Designing an antibody against a DUF1905 domain

The target is a DUF1905 domain-containing protein from Bacteroidota: MYEFSAKVWQHTTPGGWYFVTLPQDMSKEIKLYFGKQEEGWGRMKVTALIDNYKWSSAIWFDSKSETYVLPVKAEVRKKFNIDANSEINIKLWV

The starting antibody Fv, numbered sequentially along its heavy (H:) and light (L:) chains, is: VH: EVQLVESGGGLVQPGGSLRLSCAASEFASLFSYYSWVRQAPGKGLEWVSVIGYDGTIGYADSVKGRFTISRDNSKNTLYLQMNSLRAEDTGVYYCARYEGIEDSYWGQGTLVTVSS VL: DIQMTQSPSSLSASVGDRVTITCQASQDINDNLNWYQQKPGKAPKLLIFDATNLATGVPSRFSASGSGTDFTFTISSLQPEDIATYYCHQFSKYPETFGQGTRLEIK

Predicted starting complex, target first:
């Protein structure tokens, strides 16, 4: 189980997805211990939690920054009134 | 909403070449994977090739060495270069985009006919 | 390579019937399996993602279960508009592979 706080960012293209970036040290640990669990389409499946709301998701590794990113889907954003630059606390299970 | 439109299909003789294009209304996803999937007349779906945001490229054994997948992000376009075409390459070619957990987008397909 | 064996290859059923289609993977694919519906002349449409989850806008009469190697797709009460070919699709490992399809017809 991993826990972190991060600022939500939106990809700069119009209609771009919303993401949080995992801390680099945490990302490197996840890659080291769980990297072999990456599946087709580059995804590593996770369970995410904000407050009491769990949902199934995936993380993708950005090799340039050596960080994983987690999409924050519209359902979750609506439930918690999340927008770009919101800071959120997330728990993850790989 | 993402829309995918394939083009470049047609009639070609065995040994010929075609380049298929797939224009996306948005190429915006940082972490998307794109695939080519084909379907011979009256037959099932067959995966052909994949290209991912991370540089992943894969091919089905039946096309390896003959087909090349590529993308041009400035044009929001996916390509499939098909060389040394054979009769068994005949079919409708779909492009598909995968991202997130539940997102799957497919084009309408373009017909490739390889016949003497 | 992971082979997907889909059964039956074709099926005829009456409106209101319960329809079951199965897919067996030659290796463990966890839950990395989607189910698609394809109507003649159209692209495949996603019905079920990650083995068990109903895609947005898909009627609740569609459901699916399984993980690992054995997967089941069910239509609880067949409707006339459900005439199509159905495919399972694994994406756990490349090459991605599809079942051979199940053609569903109304009696």
């Amino acid at each position: 189980m991993y826990e972190f706080s991060a600022k939500v960012w939106q990809h700069t293209t119009p209609g771009g997805w919303y993401f949080v970036t995992l801390p680099q040290d945490m990302s490197k640990e996840i890659k080291l211990y769980f990297g072999k669990q990456e599946e087709g389409w580059g995804r590593m499946k996770v369970t995410a939690l904000i407050d009491n709301y769990k949902w199934s998701s995936a993380i993708w590794f950005d090799s340039k920054s050596e960080t994983y990113v987690l999409p924050v889907k519209a359902e979750v954003r609506k439930k918690f009134n999340i927008d770009a630059n919101s800071e959120i606390n997330i728990k993850l299970w790989v | 909403e993402v829309q995918l439109v394939e083009s470049g299909g047609g009639l070609v003789q065995p040994g010929g070449s075609l380049r298929l294009s797939c224009a996306a209304s948005e190429f915006a996803s940082l972490f998307s994977y794109y695939s080519w999937v084909r379907q011979a007349p009256g037959k099932g779906l067959e995966w052909v090739s994949v290209i991912g945001y991370d540089g992943t490229i894969g091919y089905a054994d039946s096309v390896k060495g003959r087909f090349t997948i590529s993308r041009d992000n400035s044009k929001n376009t996916l390509y499939l270069q098909m060389n040394s075409l054979r009769a068994e390459d005949t079919g409708v070619y779909y492009c598909a985009r995968y991202e997130g957990i539940e997102d799957s987008y497919w084009g309408q397909g373009t017909l490739v006919t390889v016949s003497s | 390579d992971i082979q997907m064996t889909q059964s039956p290859s074709s099926l005829s059923a009456s409106v209101g019937d319960r329809v079951t289609i199965t897919c067996q993977a030659s290796q463990d694919i966890n839950d990395n399996l989607n189910w698609y519906q394809q109507k003649p002349g159209k692209a495949p449409k996603l019905l079920i993602f990650d083995a068990t989850n109903l895609a947005t806008g898909v009627p609740s009469r569609f459901s699916a279960s399984g993980s690992g190697t054995d997967f089941t797709f069910t239509i609880s009460s067949l409707q006339p508009e459900d005439i199509a070919t159905y495919y399972c699709h694994q994406f756990s490992k490349y090459p991605e592979t599809f079942g051979q399809g199940t053609r569903l017809e109304i009696k």

Every structure and binding effect here is computed, not measured.

The first round substitutes A to S at position H:28, where alanine rests against T13 (residues without a prefix are the target's). Is the variant a predicted upgrade or downgrade? Neither; a sideways move. Serine finds no lasting partner and H:I101 loses A58, so these contacts seem to matter little. The starting design remains the current lead.

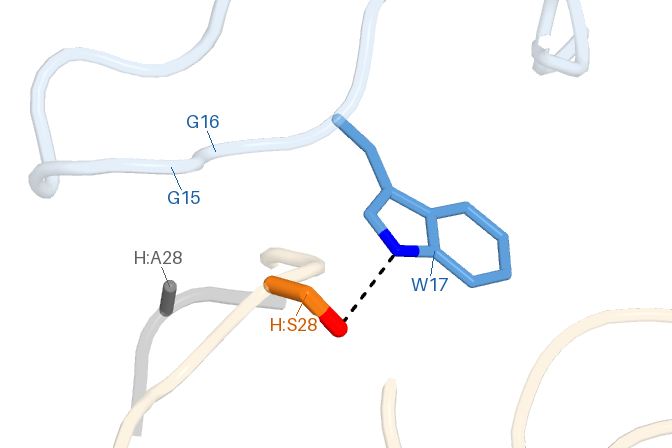
A to S at H:28 near G15, G16 and W17, with the old binder overlaid on the new pose, the old side chain gray, the new one orange and target residues blue. These views use one predicted model apiece and draw its polar contacts as dashes; the text counts only contacts that most of the models share.

Next come I to N at H:101, which lies against S57 and A58, and S to D at H:104, which has no stable contact. Is that a predicted gain, loss or wash? A loss. The variant cannot be placed reliably on the target, so contacts offer no explanation, and neither substitution is kept.

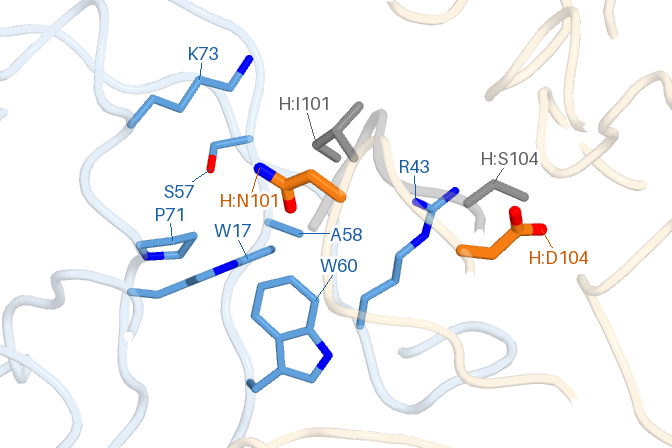
I to N at H:101 and S to D at H:104, with W17, R43, S57 and A58.

Now take A to S at H:28, S to F at H:29, I to N at H:101 and D to N at H:103. Of the old residues, H:A28 meets T13, H:S29 has no regular partner, H:I101 meets S57 and A58, and H:D103 meets W17. Is predicted binding increased, decreased or unchanged? Increased, and all four enter the current lead. H:F29 settles against W17, F19 and W60, H:S28 hydrogen-bonds to W17, H:N101 reaches R43, and H:N103 only grazes W17. Covering those aromatic rings plausibly helps, though no single substitution can claim the credit.

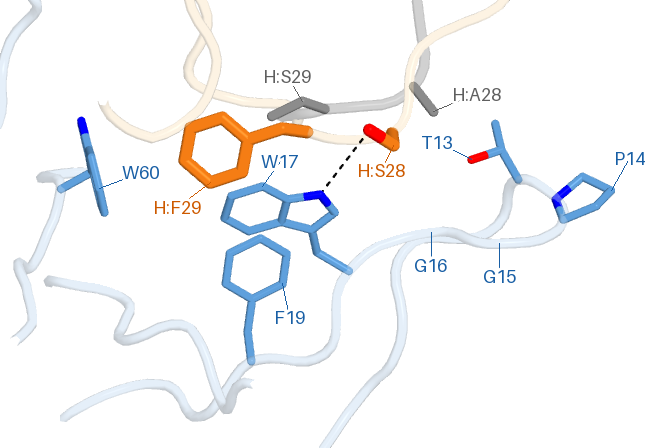
A to S at H:28 and S to F at H:29, with T13, W17, F19 and W60.

At L:92, serine just brushes G40. Would S to Y be expected to bind better or worse than the current lead? About the same. Tyrosine leans on E39 while H:S28 loses a hydrogen bond to W17, perhaps an even trade. Serine stays.

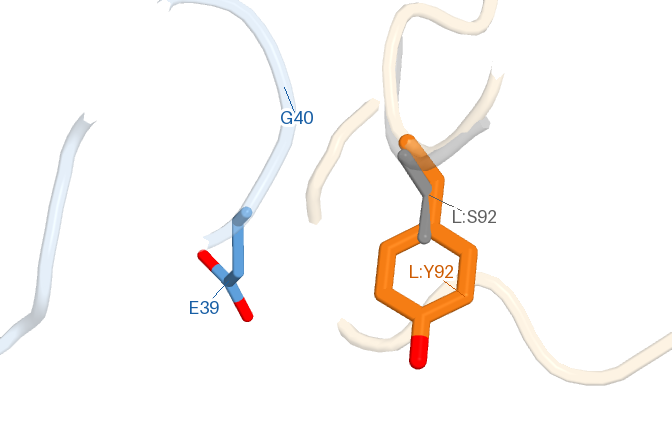
S to Y at L:92, with E39 and G40.

The asparagine at L:30 hydrogen-bonds to E39. Is N to Y a predicted upgrade or downgrade? A downgrade, so it is dropped. No dependable pose emerges, but a large ring may fit poorly beside the charged E39 and K45.

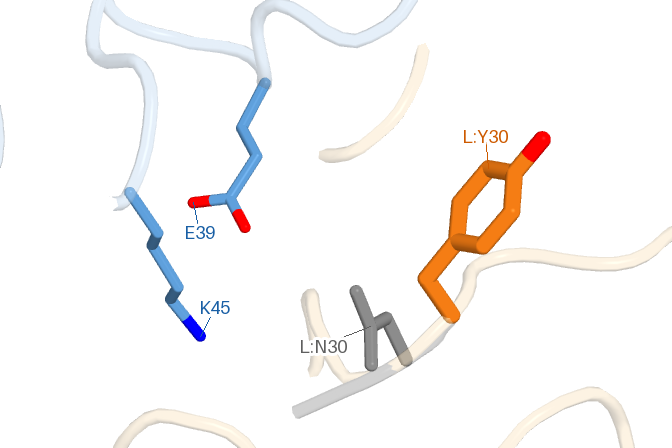
N to Y at L:30, with E39 and K45.

This round combines Y to F at H:33, N to R at H:101, D to Y at L:50 and H to I at L:89. H:Y33 touches W41 and G42, H:N101 touches R43, L:D50 forms a salt bridge with R43, and L:H89 touches W41. Do the predictions show a gain, loss or wash? A large loss, and the set is discarded. The pose is uncertain and blame cannot be divided, but removing a negative charge and adding a positive one near R43 could well be unfavorable.

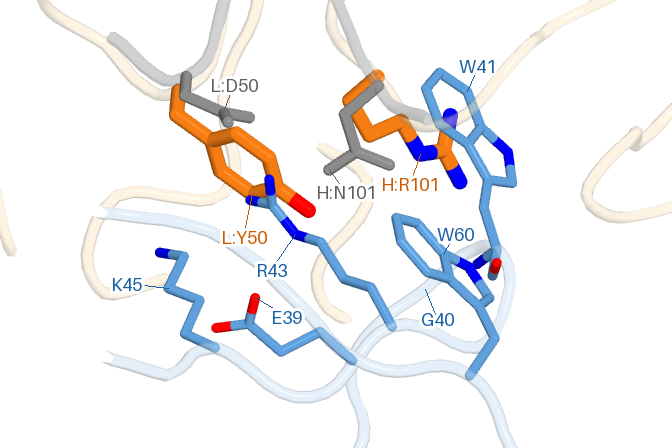
D to Y at L:50 and N to R at H:101, overlaid on the earlier pose, with E39, W41, R43 and K45.

Consider F to E at H:31, Y to F at H:33, Y to T at H:98 and Y to F at L:94. H:F31 nestles among F19, W60, D62 and V69. H:Y33 meets W41 and G42, H:Y98 meets W41, and L:Y94 skims it. Does computed binding rise, fall or hold? It falls sharply, and none is kept. There is no trustworthy pose, but one suspect is the glutamate, which would put a negative charge on a greasy patch beside the acidic D62.

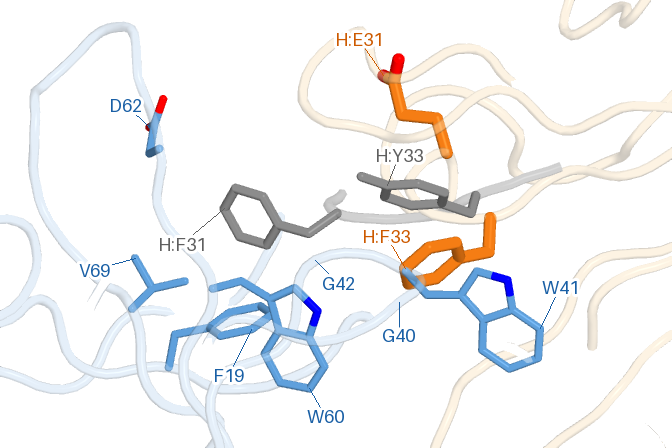
F to E at H:31 and Y to F at H:33, overlaid on the earlier pose, with F19, W41, W60, D62 and V69.

Glycine at H:100 makes only glancing contact with W60. Should G to L bind better or worse in the model? Better, and it joins the current lead. Leucine reaches W17, F19 and W60, probably filling hydrophobic space that glycine leaves empty. That appears to outweigh the hydrogen bonds lost from H:F27 to T13 and from H:S28 to W17.

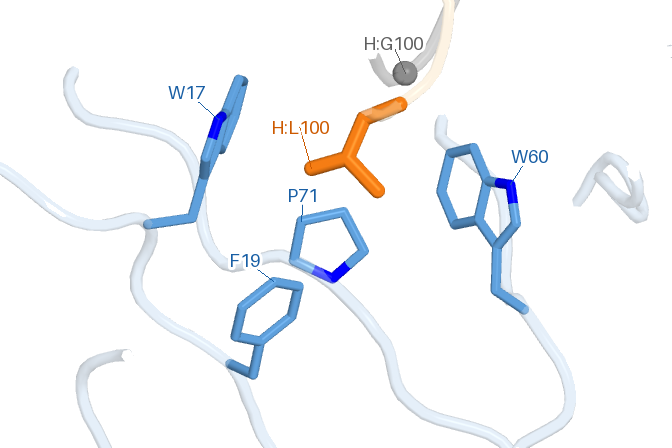
G to L at H:100, with W17, F19 and W60.

L:F91 lies against G40 and W41. Is F to Y at this position a predicted upgrade or downgrade? Neither. Tyrosine keeps W41 but loses G40, and its hydroxyl seems to add nothing. Phenylalanine stays.

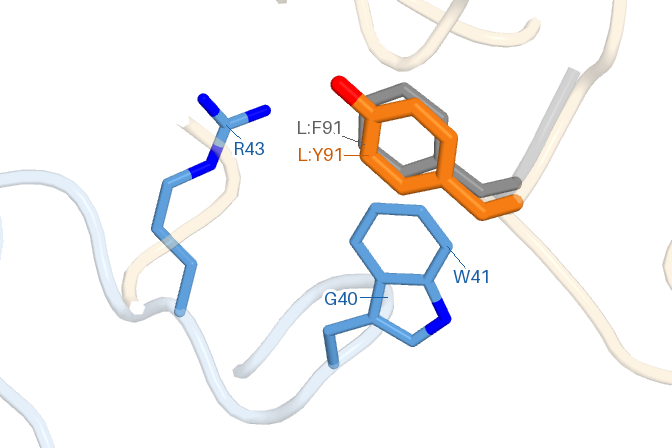
F to Y at L:91, with G40, W41 and R43.

H:Y98 also rests on W41. Is Y to N here a computed gain, loss or wash? A gain, and it is carried forward. Asparagine still touches W41, and L:N32 gains a hydrogen bond to the G40 backbone, while H:F29 leaves W17 and F19 and H:N101 leaves W41. The smaller side chain may let the target loop seat differently, though these contacts do not clearly explain the gain.

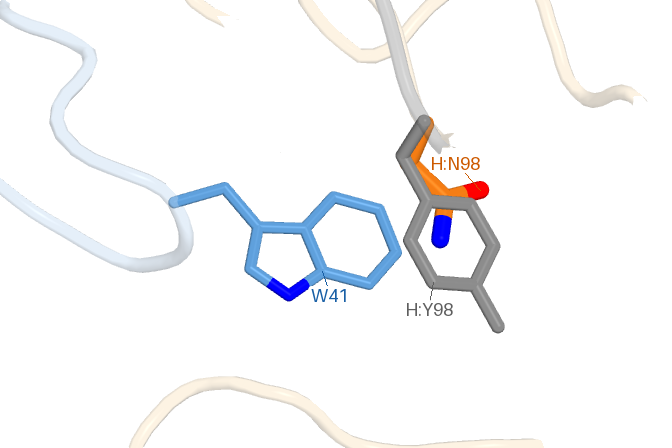
Y to N at H:98, with W41.

Now pair F to A at H:31, whose ring contacts F19, W60, D62 and V69, with Y to Q at H:33, whose ring contacts W41. Is predicted binding increased, decreased or unchanged? Greatly decreased, so both rings stay. The model finds no convincing pose. Losing so much hydrophobic surface is a likely cause, although the two effects cannot be separated.

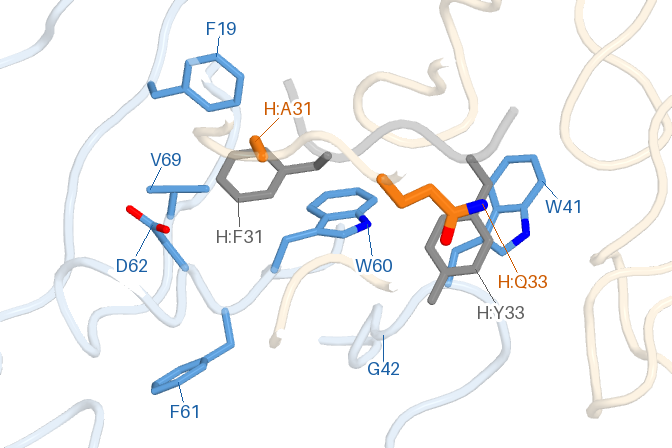
F to A at H:31 and Y to Q at H:33, with F19, W41, W60, D62 and V69.

The next round makes E to D at H:26, F to L at H:29, L to G at H:100 and F to W at L:91. H:E26 touches T13, H:F29 now has no consistent partner, H:L100 covers W17, F19 and W60, and L:F91 meets G40 and W41. Would predicted binding be better or worse than the current lead's? Far worse, and the set is dropped. L:W91 adds R43 and a backbone hydrogen bond with G40, but H:D26 loses T13, H:L29 scarcely reaches H11, and H:G100 only grazes W41 and W60. Since leucine at H:100 helped on its own, its removal probably contributes.

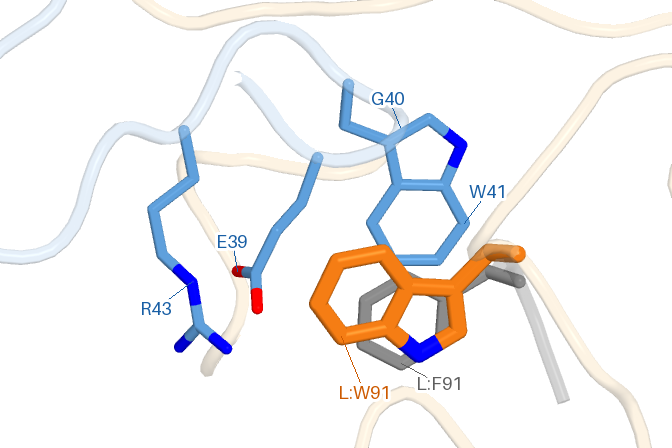
F to W at L:91, with E39, G40, W41 and R43.

L:D31 forms salt bridges with R43 and K45 while sitting near the like-charged E39. Is D to Y a predicted upgrade or downgrade? A steep downgrade, with no reliable pose, so aspartate stays. A bulky neutral ring cannot make salt bridges, which apparently matter more than any repulsion from E39.

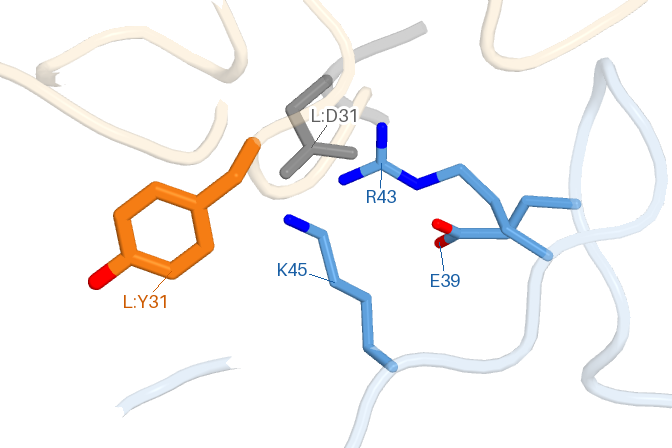
D to Y at L:31, with E39, R43 and K45.

Try Y to N at H:33, N to Q at H:98, N to M at H:101 and D to E at L:31. The first two positions touch W41, H:N101 touches R43, and L:D31 pairs with R43 and K45. Is the modelled result a gain, loss or wash? A heavy loss, and nothing is kept. H:N33 and H:Q98 still meet W41, and H:M101 adds W60, but L:E31 pairs only with K45 and L:N32 loses its bond to G40. Keeping the charge may not suffice if its reach changes, though any of the four could be responsible.

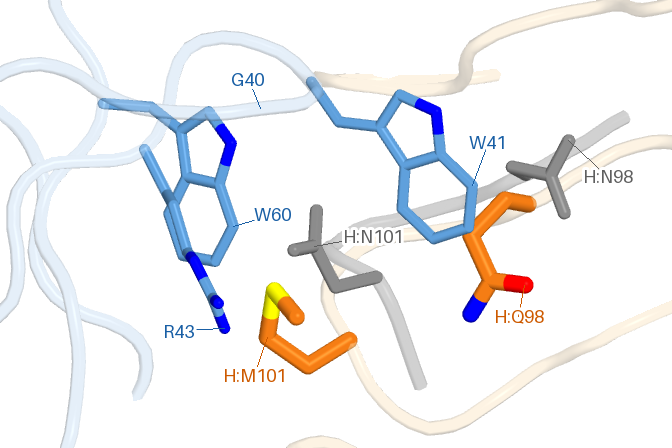
N to M at H:101 and N to Q at H:98, with G40, W41, R43 and W60.

Back at H:100, leucine spans W17, F19 and W60. Does L to I raise predicted binding, lower it or leave it unchanged? It lowers it, so leucine stays. Isoleucine keeps F19 and W60 but misses W17. L:D31 also loses R43, while hydrogen bonds shift elsewhere. The two side chains are the same size, so branching closer to the backbone probably suits this site less well.

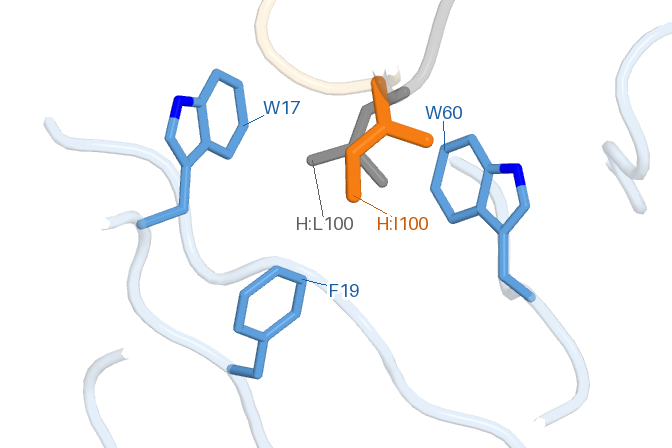
L to I at H:100, with W17, F19 and W60.

Take N to S at L:30, which hydrogen-bonds to E39, together with Y to P at L:94, which only skims W41. Is the pair expected to bind better or worse than the current lead? Better, and both are kept. L:S30 hydrogen-bonds to K45, while L:P94 has no lasting contact. L:S92 now bonds to E39 and H:N101 to the G40 backbone, although H:F31 loses F19. A better-arranged polar network may be the reason, but neither substitution is tested alone.

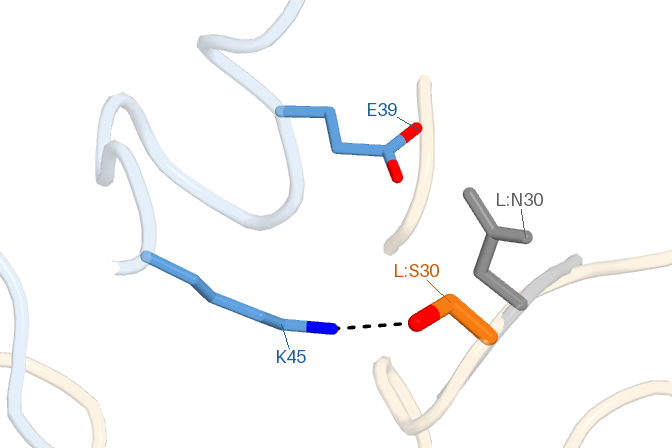
N to S at L:30, with E39 and K45.

This design is the best overall, predicted to bind far better than the start, with a moderately confident interface. It carries H:S28, H:F29, H:N98, H:L100, H:N101, H:N103, L:S30 and L:P94: VH: EVQLVESGGGLVQPGGSLRLSCAASEFSFLFSYYSWVRQAPGKGLEWVSVIGYDGTIGYADSVKGRFTISRDNSKNTLYLQMNSLRAEDTGVYYCARNELNENSYWGQGTLVTVSS VL: DIQMTQSPSSLSASVGDRVTITCQASQDISDNLNWYQQKPGKAPKLLIFDATNLATGVPSRFSASGSGTDFTFTISSLQPEDIATYYCHQFSKPPETFGQGTRLEIK

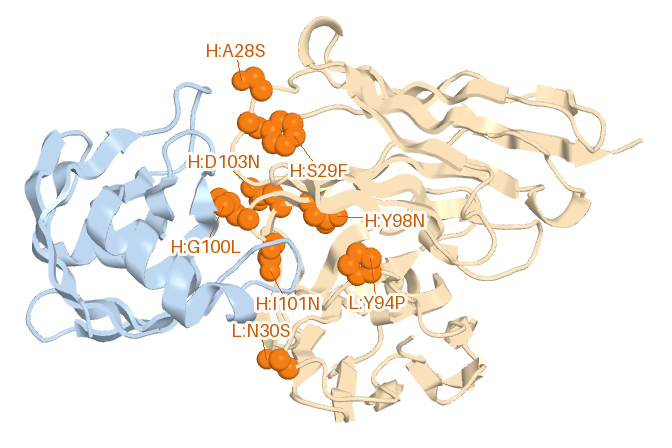
The whole final complex, with the target pale blue, the binder pale orange and side chains that differ from the start as orange spheres.

The predictions favor hydrophobic cover for the target's W17, F19, W60 and V69. Leucine at H:100 does better than glycine or isoleucine, and H:F31, H:L30 and H:Y53 cover the rest of this patch. Around W41 they favor asparagine over tyrosine at H:98 and accept phenylalanine or tyrosine at L:91, with H:Y33, L:H89 and L:E96 completing the surround. Every variant that replaces H:F31 or H:Y33 fares far worse, though always with other substitutions present.

At R43 and K45, the predictions favor aspartate at L:31 and, less certainly, at L:50. Small polar residues at L:30, L:32, L:92 and H:101 supply hydrogen bonds to E39, G40, R43 and K45. The changes they most clearly disfavor are tyrosine at L:30 or L:31 and a leucine replacement at H:100 that no longer reaches W17.